# Fitting a nanobody to the loops of a GIY-YIG nuclease

How does a binder grip a surface where small nonpolar patches lie among charged side chains and exposed backbone? It must cover the patches while giving polar groups partners to replace the water they lose. A nanobody faces this problem on a GIY-YIG nuclease family protein from Chromatiales. All structures here, and all verdicts on whether binding rises, falls or holds, are computed rather than measured.

Target sequence: MRSDASYPATHISYQLHIRINKDIRIVAGALGSCNFVAGNYVYTGSARRNLAARIQRHLSDHKKLRWHIDYLLAHPAVEIVEVETSAIPECQWNKTLSGTVPCSGFGASDCRRHCGSHLKKV

Starting nanobody: QWQLVESGGGLVQAGGSLRLSCTASGFSESIPKMGWYRQTAGNEREWVAFISGYGVTDYADSVEGRFTISRDNAKNTVYLQMNSLKPEDTAVYYCAAVVRPPGSYRTSRYWGQGTPVTVSS

The two are predicted to dock like this:
Amino acid sequence: MRSDASYPATHISYQLHIRINKDIRIVAGALGSCNFVAGNYVYTGSARRNLAARIQRHLSDHKKLRWHIDYLLAHPAVEIVEVETSAIPECQWNKTLSGTVPCSGFGASDCRRHCGSHLKKV
Amino acid sequence: QWQLVESGGGLVQAGGSLRLSCTASGFSESIPKMGWYRQTAGNEREWVAFISGYGVTDYADSVEGRFTISRDNAKNTVYLQMNSLKPEDTAVYYCAAVVRPPGSYRTSRYWGQGTPVTVSS
Repeated sequence: MRSDASYPATHISYQLHIRINKDIRIVAGALGSCNFVAGNYVYTGSARRNLAARIQRHLSDHKKLRWHIDYLLAHPAVEIVEVETSAIPECQWNKTLSGTVPCSGFGASDCRRHCGSHLKKV
Repeated sequence: QWQLVESGGGLVQAGGSLRLSCTASGFSESIPKMGWYRQTAGNEREWVAFISGYGVTDYADSVEGRFTISRDNAKNTVYLQMNSLKPEDTAVYYCAAVVRPPGSYRTSRYWGQGTPVTVSS
């Protein structure tokens, strides 16, 4: 983790802006196979404790693959191009994105608001 | 300073093989995502093959089955074995690395100088 990275204390949510450089197919754990058309995507997540460490974990190339997003980020055609943070709760912030859902249930296993997906193609 | 140095290009007959190498220097960590693009005159660079830090590979449809990408982390080197070459594979091949620079949360793409490959019929 970068020791000098800091975020406002009120920020609990983040968005990873992701570029996928070609059409790809990944196996995302129990979700099975998901197809992604080349383009730009936004993944919305949260961490109430240690937001910086959560973001740094997503940026890392040396982690155990556990979450849906981990399998996507491990693919060679996929890169994070920007990170944003917010005080807006994860599900609320995700709903502000206008976009399509490439893989139903992706990143939403803990969602109680029935968002369908926390990864959208924009 | 980060540098990518390609080698292995040249002239080859159709049906032949070449092996491209790309050595990364100046990186303090293991090589993240690396691979090749190629470019013909008047066109944008075409994604060819990439390998991630986890060893996951993918290829453009036009080369799948003929090209194989691999890496040797001890040498910070990525290899592209190009078999069954066709005249359509003629291009300048550019090594690329997707790297997170110090002090940034964003990744950036760095390019080698390019190595020309010509496949004659």

Numbering runs sequentially along each chain, not by an antibody scheme. Residues belong to the nanobody unless marked as the target's. Each variant is made from, and compared with, the working design, the best so far.

## CDR3 and the neighboring CDR2

The first variant is G53S/S104D/R109T. Gly53 in CDR2 and Ser104 in CDR3 have no lasting partners, while Arg109 in CDR3 forms a salt bridge with target Glu79. The variant ranks higher and becomes the working design.

Ser53 now hydrogen-bonds to the backbone of target Asp61. The pose shifts, and Lys33 in CDR1 trades its earlier backbone partners for target Pro76. Thr109 makes no stable contact, and Asp104 sits near the like charge of target Asp4. The new serine bond may offset these apparent costs, but its effect is not isolated.

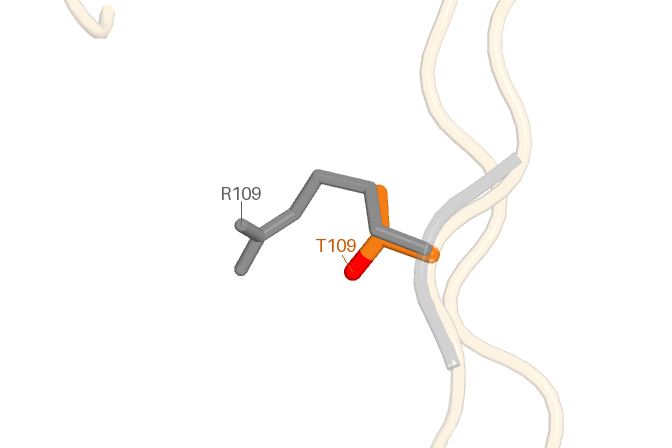
R109T, with the old binder laid onto the new pose, the old side chain gray and the new orange; target residues, blue elsewhere, are too distant to draw. In every panel, a dashed line is a polar contact in that particular model; only those that persist from model to model count as bonds in the text.

Y59N/G103E/R106G alters Tyr59, whose backbone bonds to target Lys22; Gly103, which grazes target Ser3, Asp4 and Gln56; and Arg106, now paired with target Asp4. This variant ranks lower. Both the backbone bond and the salt bridge disappear, and Glu103 only brushes target Met1, so polar contacts seem to be lost without adequate replacement.

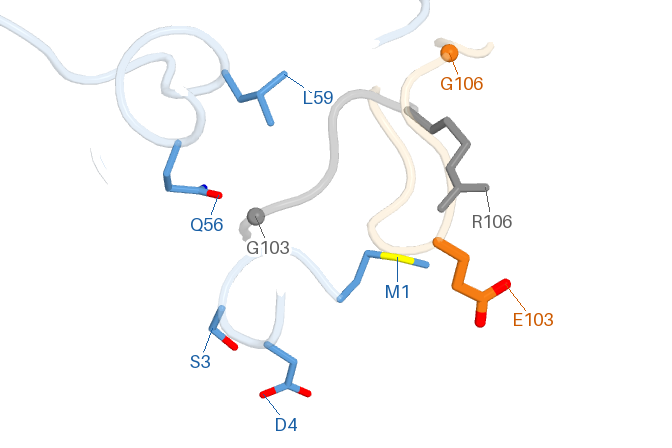
R106G and G103E with target Met1, Ser3, Asp4, Gln56 and Leu59.

## CDR2 against the target loops

In Y54F/S108T, Tyr54 gives up its hydroxyl. This tyrosine bonds to the backbone of target Asp61, His62 and Lys63, and rests against those residues and target Leu65 and Ala74; Ser108 has no regular partner. The modelled interface improves, and both substitutions are kept. Phe54 retains most of the packing without the hydrogen bonds, and Thr108 finds no partner, so the contacts leave the gain unexplained.

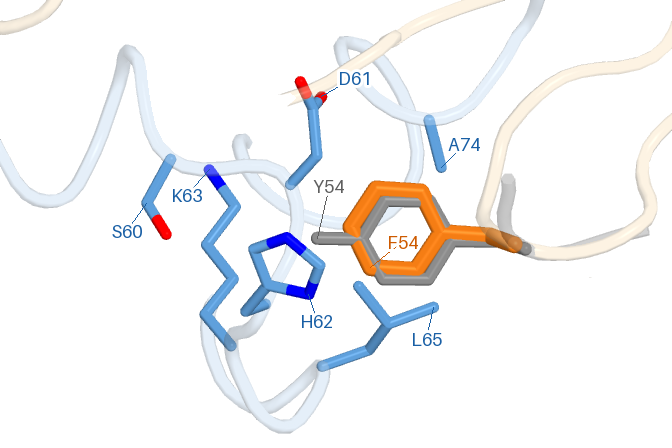
Y54F beside target Asp61, His62, Lys63, Leu65 and Ala74.

F54Y/D58K/Y59N changes that packed ring again, along with both CDR2 partners of target Lys22: Tyr59 and the salt-bridging Asp58, which also lies against target His75. The variant ranks far lower, with no reliable placement on the target. Y59N has already appeared in a variant that keeps a pose, so suspicion falls on D58K, which would put two positive charges together.

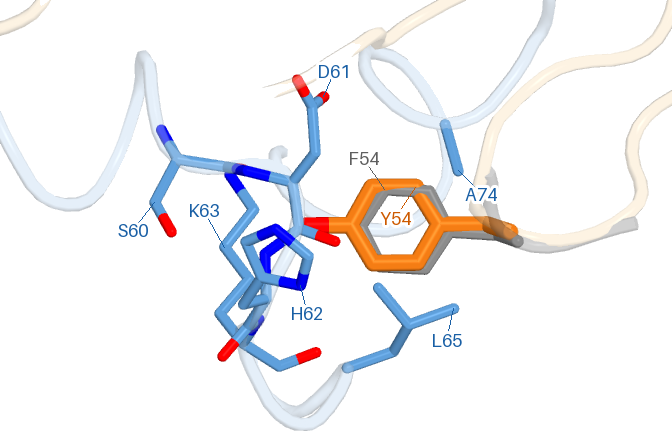
F54Y laid onto the earlier pose, near target Asp61, His62 and Lys63.

S28T/F54Y/P102H makes the same ring substitution in different company. Ser28 in CDR1 has no consistent contact, and Pro102 in CDR3 skims target Gln56. The result ranks higher and is carried forward.

Tyr54 regains its bonds to the backbone of target Asp61, His62 and Lys63. Thr28 remains free, His102 grazes target Asp4, and Val56 loses contact with target Ala74. A hydroxyl suits exposed backbone, but exchanges in both directions have now accompanied gains, so it cannot take sole credit.

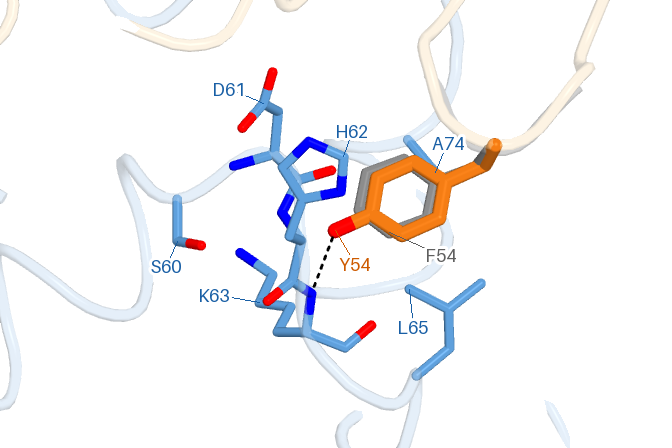
F54Y among target Ser60 to Lys63, Leu65 and Ala74.

S52F/Y54D/V56F replaces the tyrosine and its neighbors: Ser52, bonded to the backbone of target Ala74, and Val56, resting on target His75 and Pro76. The modelled interface deteriorates sharply, leaving no trustworthy pose. Two new rings may crowd the site, while Asp54 would remove aromatic packing and bring negative charge toward target Asp61.

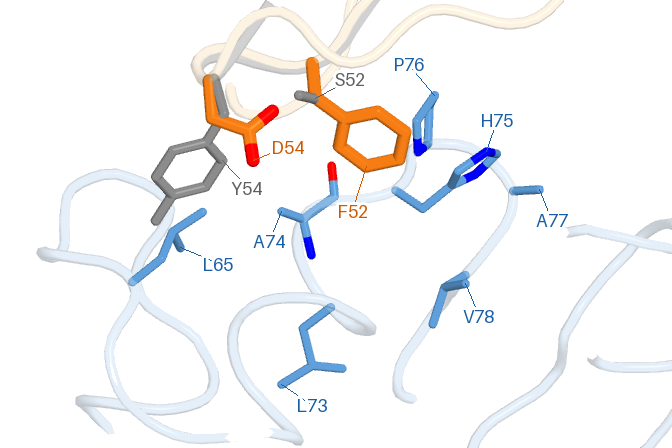
Y54D and S52F laid onto the earlier pose, with target Leu65 and Leu73 to Val78.

## CDR1 and the CDR3 edge

K33M/G103D involves Lys33, which lies against target Pro76, bonds to its backbone and pairs with target Glu79. The backbone of Gly103 now bonds to target Gln56. The variant ranks far lower, and its position is uncertain. Methionine cannot supply lysine's polar interactions, and aspartate may disturb a turn that glycine permits.

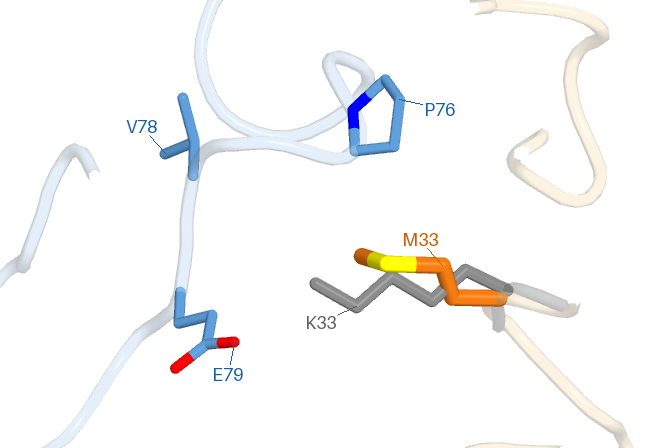
K33M laid onto the earlier pose, beside target Pro76, Val78 and Glu79.

D58R/H102G/Y105H changes the aspartate paired with target Lys22, the histidine near target Asp4, and Tyr105, which covers the target strand from Val81 to Val83. A steep fall in rank follows, without a dependable pose. Charge reversal, a more flexible CDR3 and a smaller, more polar ring could each contribute.

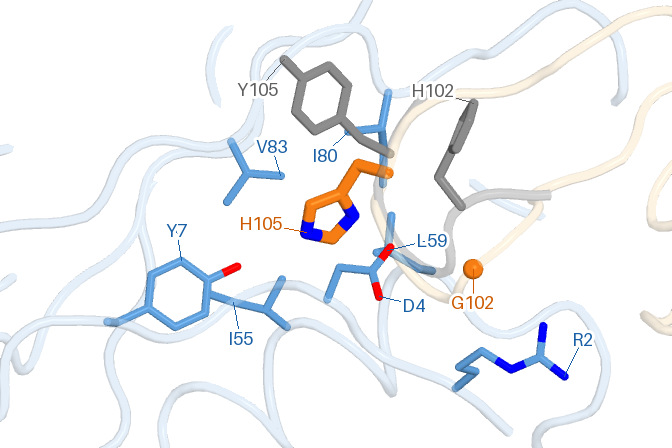
Y105H and H102G laid onto the earlier pose, with target Asp4, Tyr7, Leu59 and Val83.

In V56T/R100L/G103D, the outgoing Val56 contacts target His75 and Pro76, Arg100 lies along target Leu59 and bonds to its backbone, and Gly103 bonds to target Gln56. The variant ranks far lower and cannot be placed confidently. Leucine lacks arginine's hydrogen-bond donors, although added polarity at 56 or loss of the glycine may matter as much.

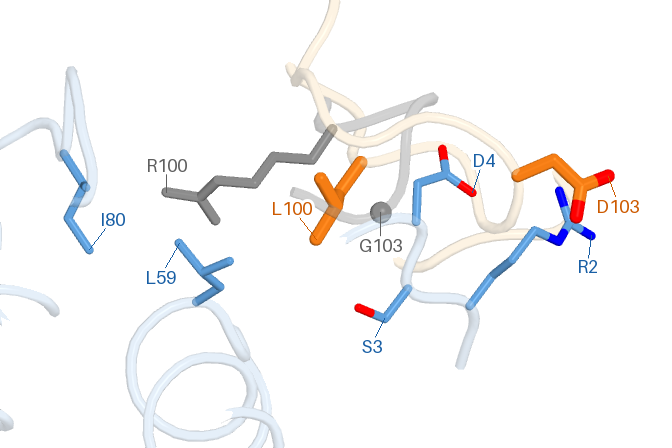
R100L and G103D laid onto the earlier pose, near target Asp4, Leu59 and Ile80.

## The CDR2 face and its CDR3 flank

V56L/D58Q enlarges the valine on target His75 and Pro76 and neutralizes the partner of target Lys22. The modelled interface deteriorates greatly, and no convincing pose emerges. Glutamine cannot form the salt bridge, and leucine may fit poorly where the shorter valine sits.

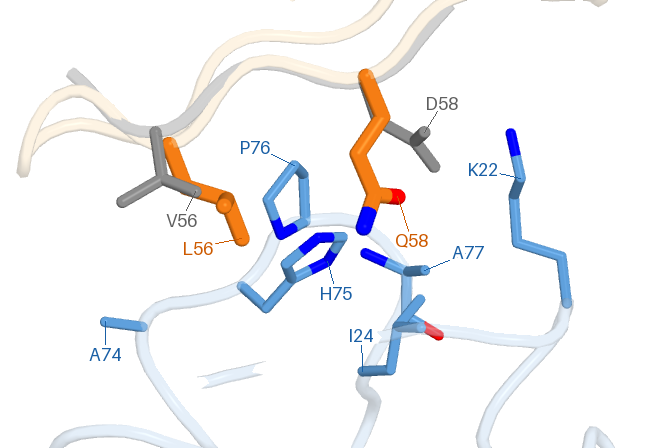
D58Q and V56L laid onto the earlier pose, with target Lys22, His75 and Pro76.

Y54N/V56Y/Y105V redistributes aromatic rings, changing Tyr54 on the target's Asp61 loop, Val56 on target His75 and Pro76, and Tyr105 on the target strand. It ranks far lower, with its pose unresolved. A new ring at 56 apparently cannot make up for those removed, and may itself be too bulky.

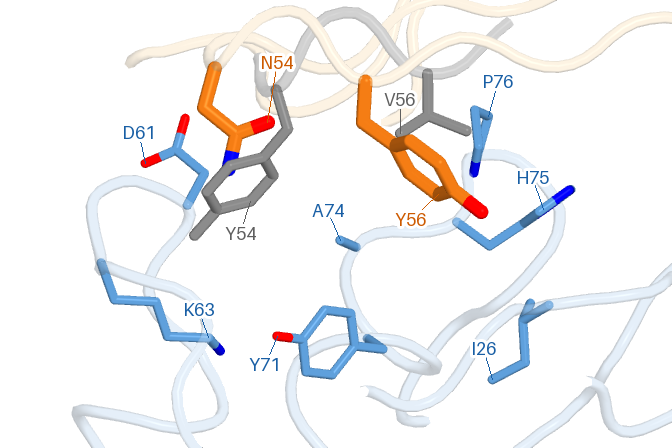
Y54N and V56Y with target Asp61, Lys63, Ala74, His75 and Pro76.

S53G/D104S/T109I replaces Ser53, bonded to target Asp61; Asp104, lightly touching target Gln56 and Leu59; and the unengaged Thr109. The rank drops a long way, and the complex is too uncertain to read. Ser53 has the only firm contacts of the three, making its loss a plausible cause.

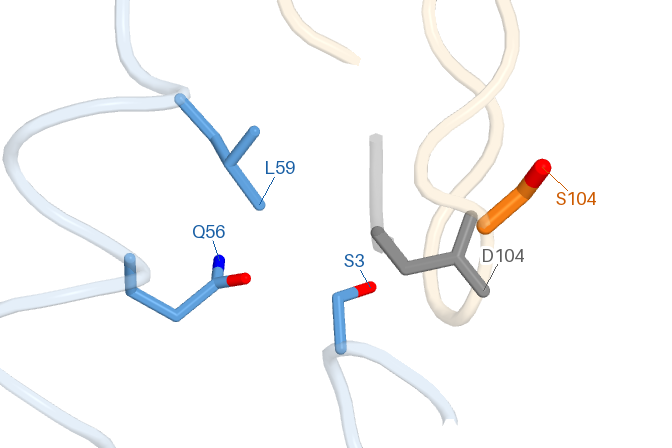
D104S near target Ser3, Gln56 and Leu59.

Y54F/D104S combines the same substitution of the lightly engaged Asp104 with removal of the hydroxyl that bonds to the target's Asp61 loop. This pair ranks lower. Phe54 keeps its packing but loses the hydrogen bonds, and Ser104 grazes target Leu59. Arg100 gives up packing against target Leu59 and gains a salt bridge to target Asp61. Since Y54F earlier accompanies a gain, D104S or the changed surroundings may be responsible.

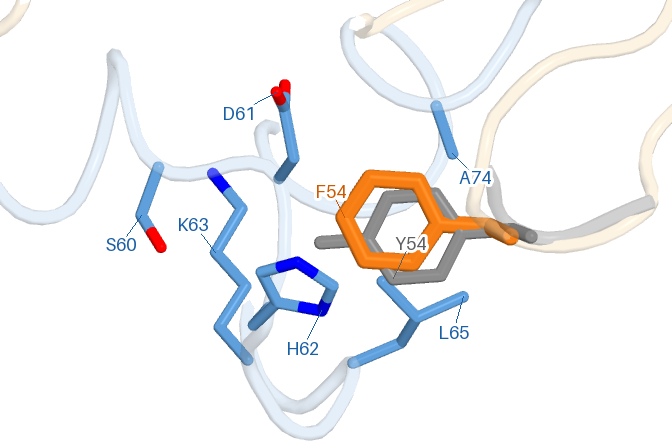
Y54F with target Ser60 to Lys63, Leu65 and Ala74.

D58E/Y105N lengthens the acid paired with target Lys22 and replaces the ring covering target Val81 to Val83. The modelled interface deteriorates severely, with no credible placement. Preserving charge is not enough here: glutamate may have unsuitable reach, or asparagine may leave the strand uncovered.

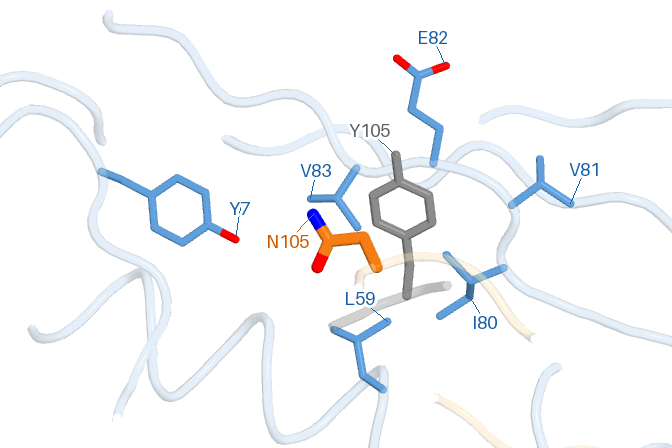
Y105N beside target Tyr7, Leu59 and Ile80 to Val83.

Y59R/R100L changes Tyr59, bonded through its backbone to target Lys22, and Arg100, bonded to the backbone of target Leu59. The variant ranks far lower. Arg59 preserves its backbone bond, whereas Leu100 keeps only the packing. The pose shifts, Lys33 switches backbone partners and loses target Glu79, and Tyr54 loses its bond to target His62. Arg100 may therefore help set the binder's orientation, though Y59R could share the responsibility.

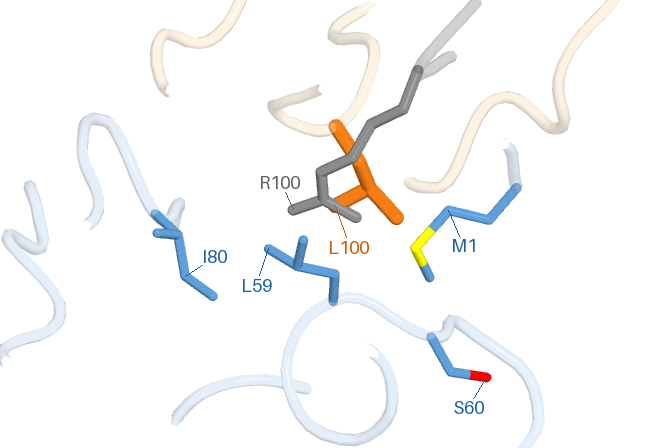
R100L with target Met1, Leu59, Ser60 and Ile80.

E29Y/F50R exchanges Glu29 in CDR1, which brushes target Met1, and Phe50 in CDR2, which rests on target Pro76. The rank is essentially unchanged, and the working design stays. Tyr29 has no lasting contact, while Arg50 lies against target Pro76 and Ala77 and bonds to target Asn21. Lys33 and Tyr54 gain bonds to the target backbone, but the salt bridge to target Glu79 is lost. Arginine's long chain seems able to stand in for the ring, with gains and losses roughly cancelling.

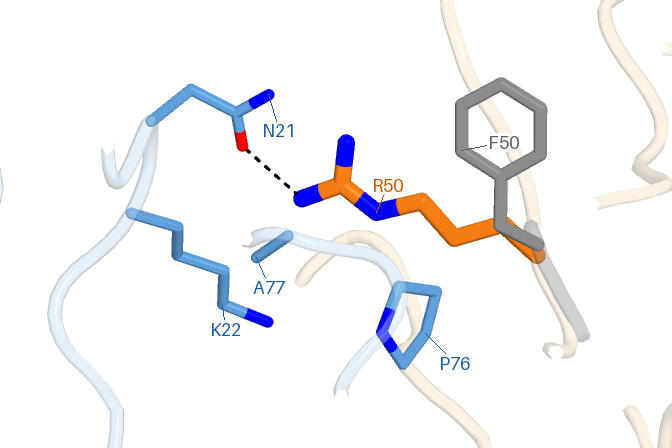
F50R beside target Asn21, Lys22, Pro76 and Ala77.

## The whole interface

The best design carries S28T/G53S/P102H/S104D/S108T/R109T. It ranks far higher than the starting nanobody, and its interface is predicted with moderate confidence.

Final sequence: QWQLVESGGGLVQAGGSLRLSCTASGFTESIPKMGWYRQTAGNEREWVAFISSYGVTDYADSVEGRFTISRDNAKNTVYLQMNSLKPEDTAVYYCAAVVRPHGDYRTTTYWGQGTPVTVSS

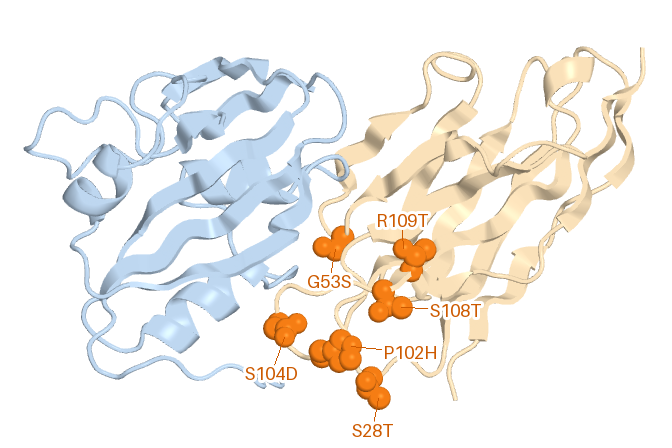
The final complex, with the target pale blue, the binder pale orange and side chains that differ from the start as orange spheres.

The predictions favor a CDR2 that meets exposed target backbone with small hydroxyl side chains, Ser52 and Ser53, next to an aromatic ring at 54. Tyrosine there adds hydrogen bonds, though phenylalanine can serve. They also favor compact Val56 against target His75 and Pro76, and Asp58 opposite target Lys22. Around this center, long positive side chains at 33 and 100 reach the target backbone, Gly103 approaches target Gln56, and Tyr105 covers the strand. Position 50 appears to accept either phenylalanine or arginine.

Because substitutions come in groups, these individual preferences remain inferences. The predictions argue against bulk at 52 or 56, replacing Asp58, removing the rings at 54 or 105, acids at 103, and nonpolar substitutes for Lys33 or Arg100.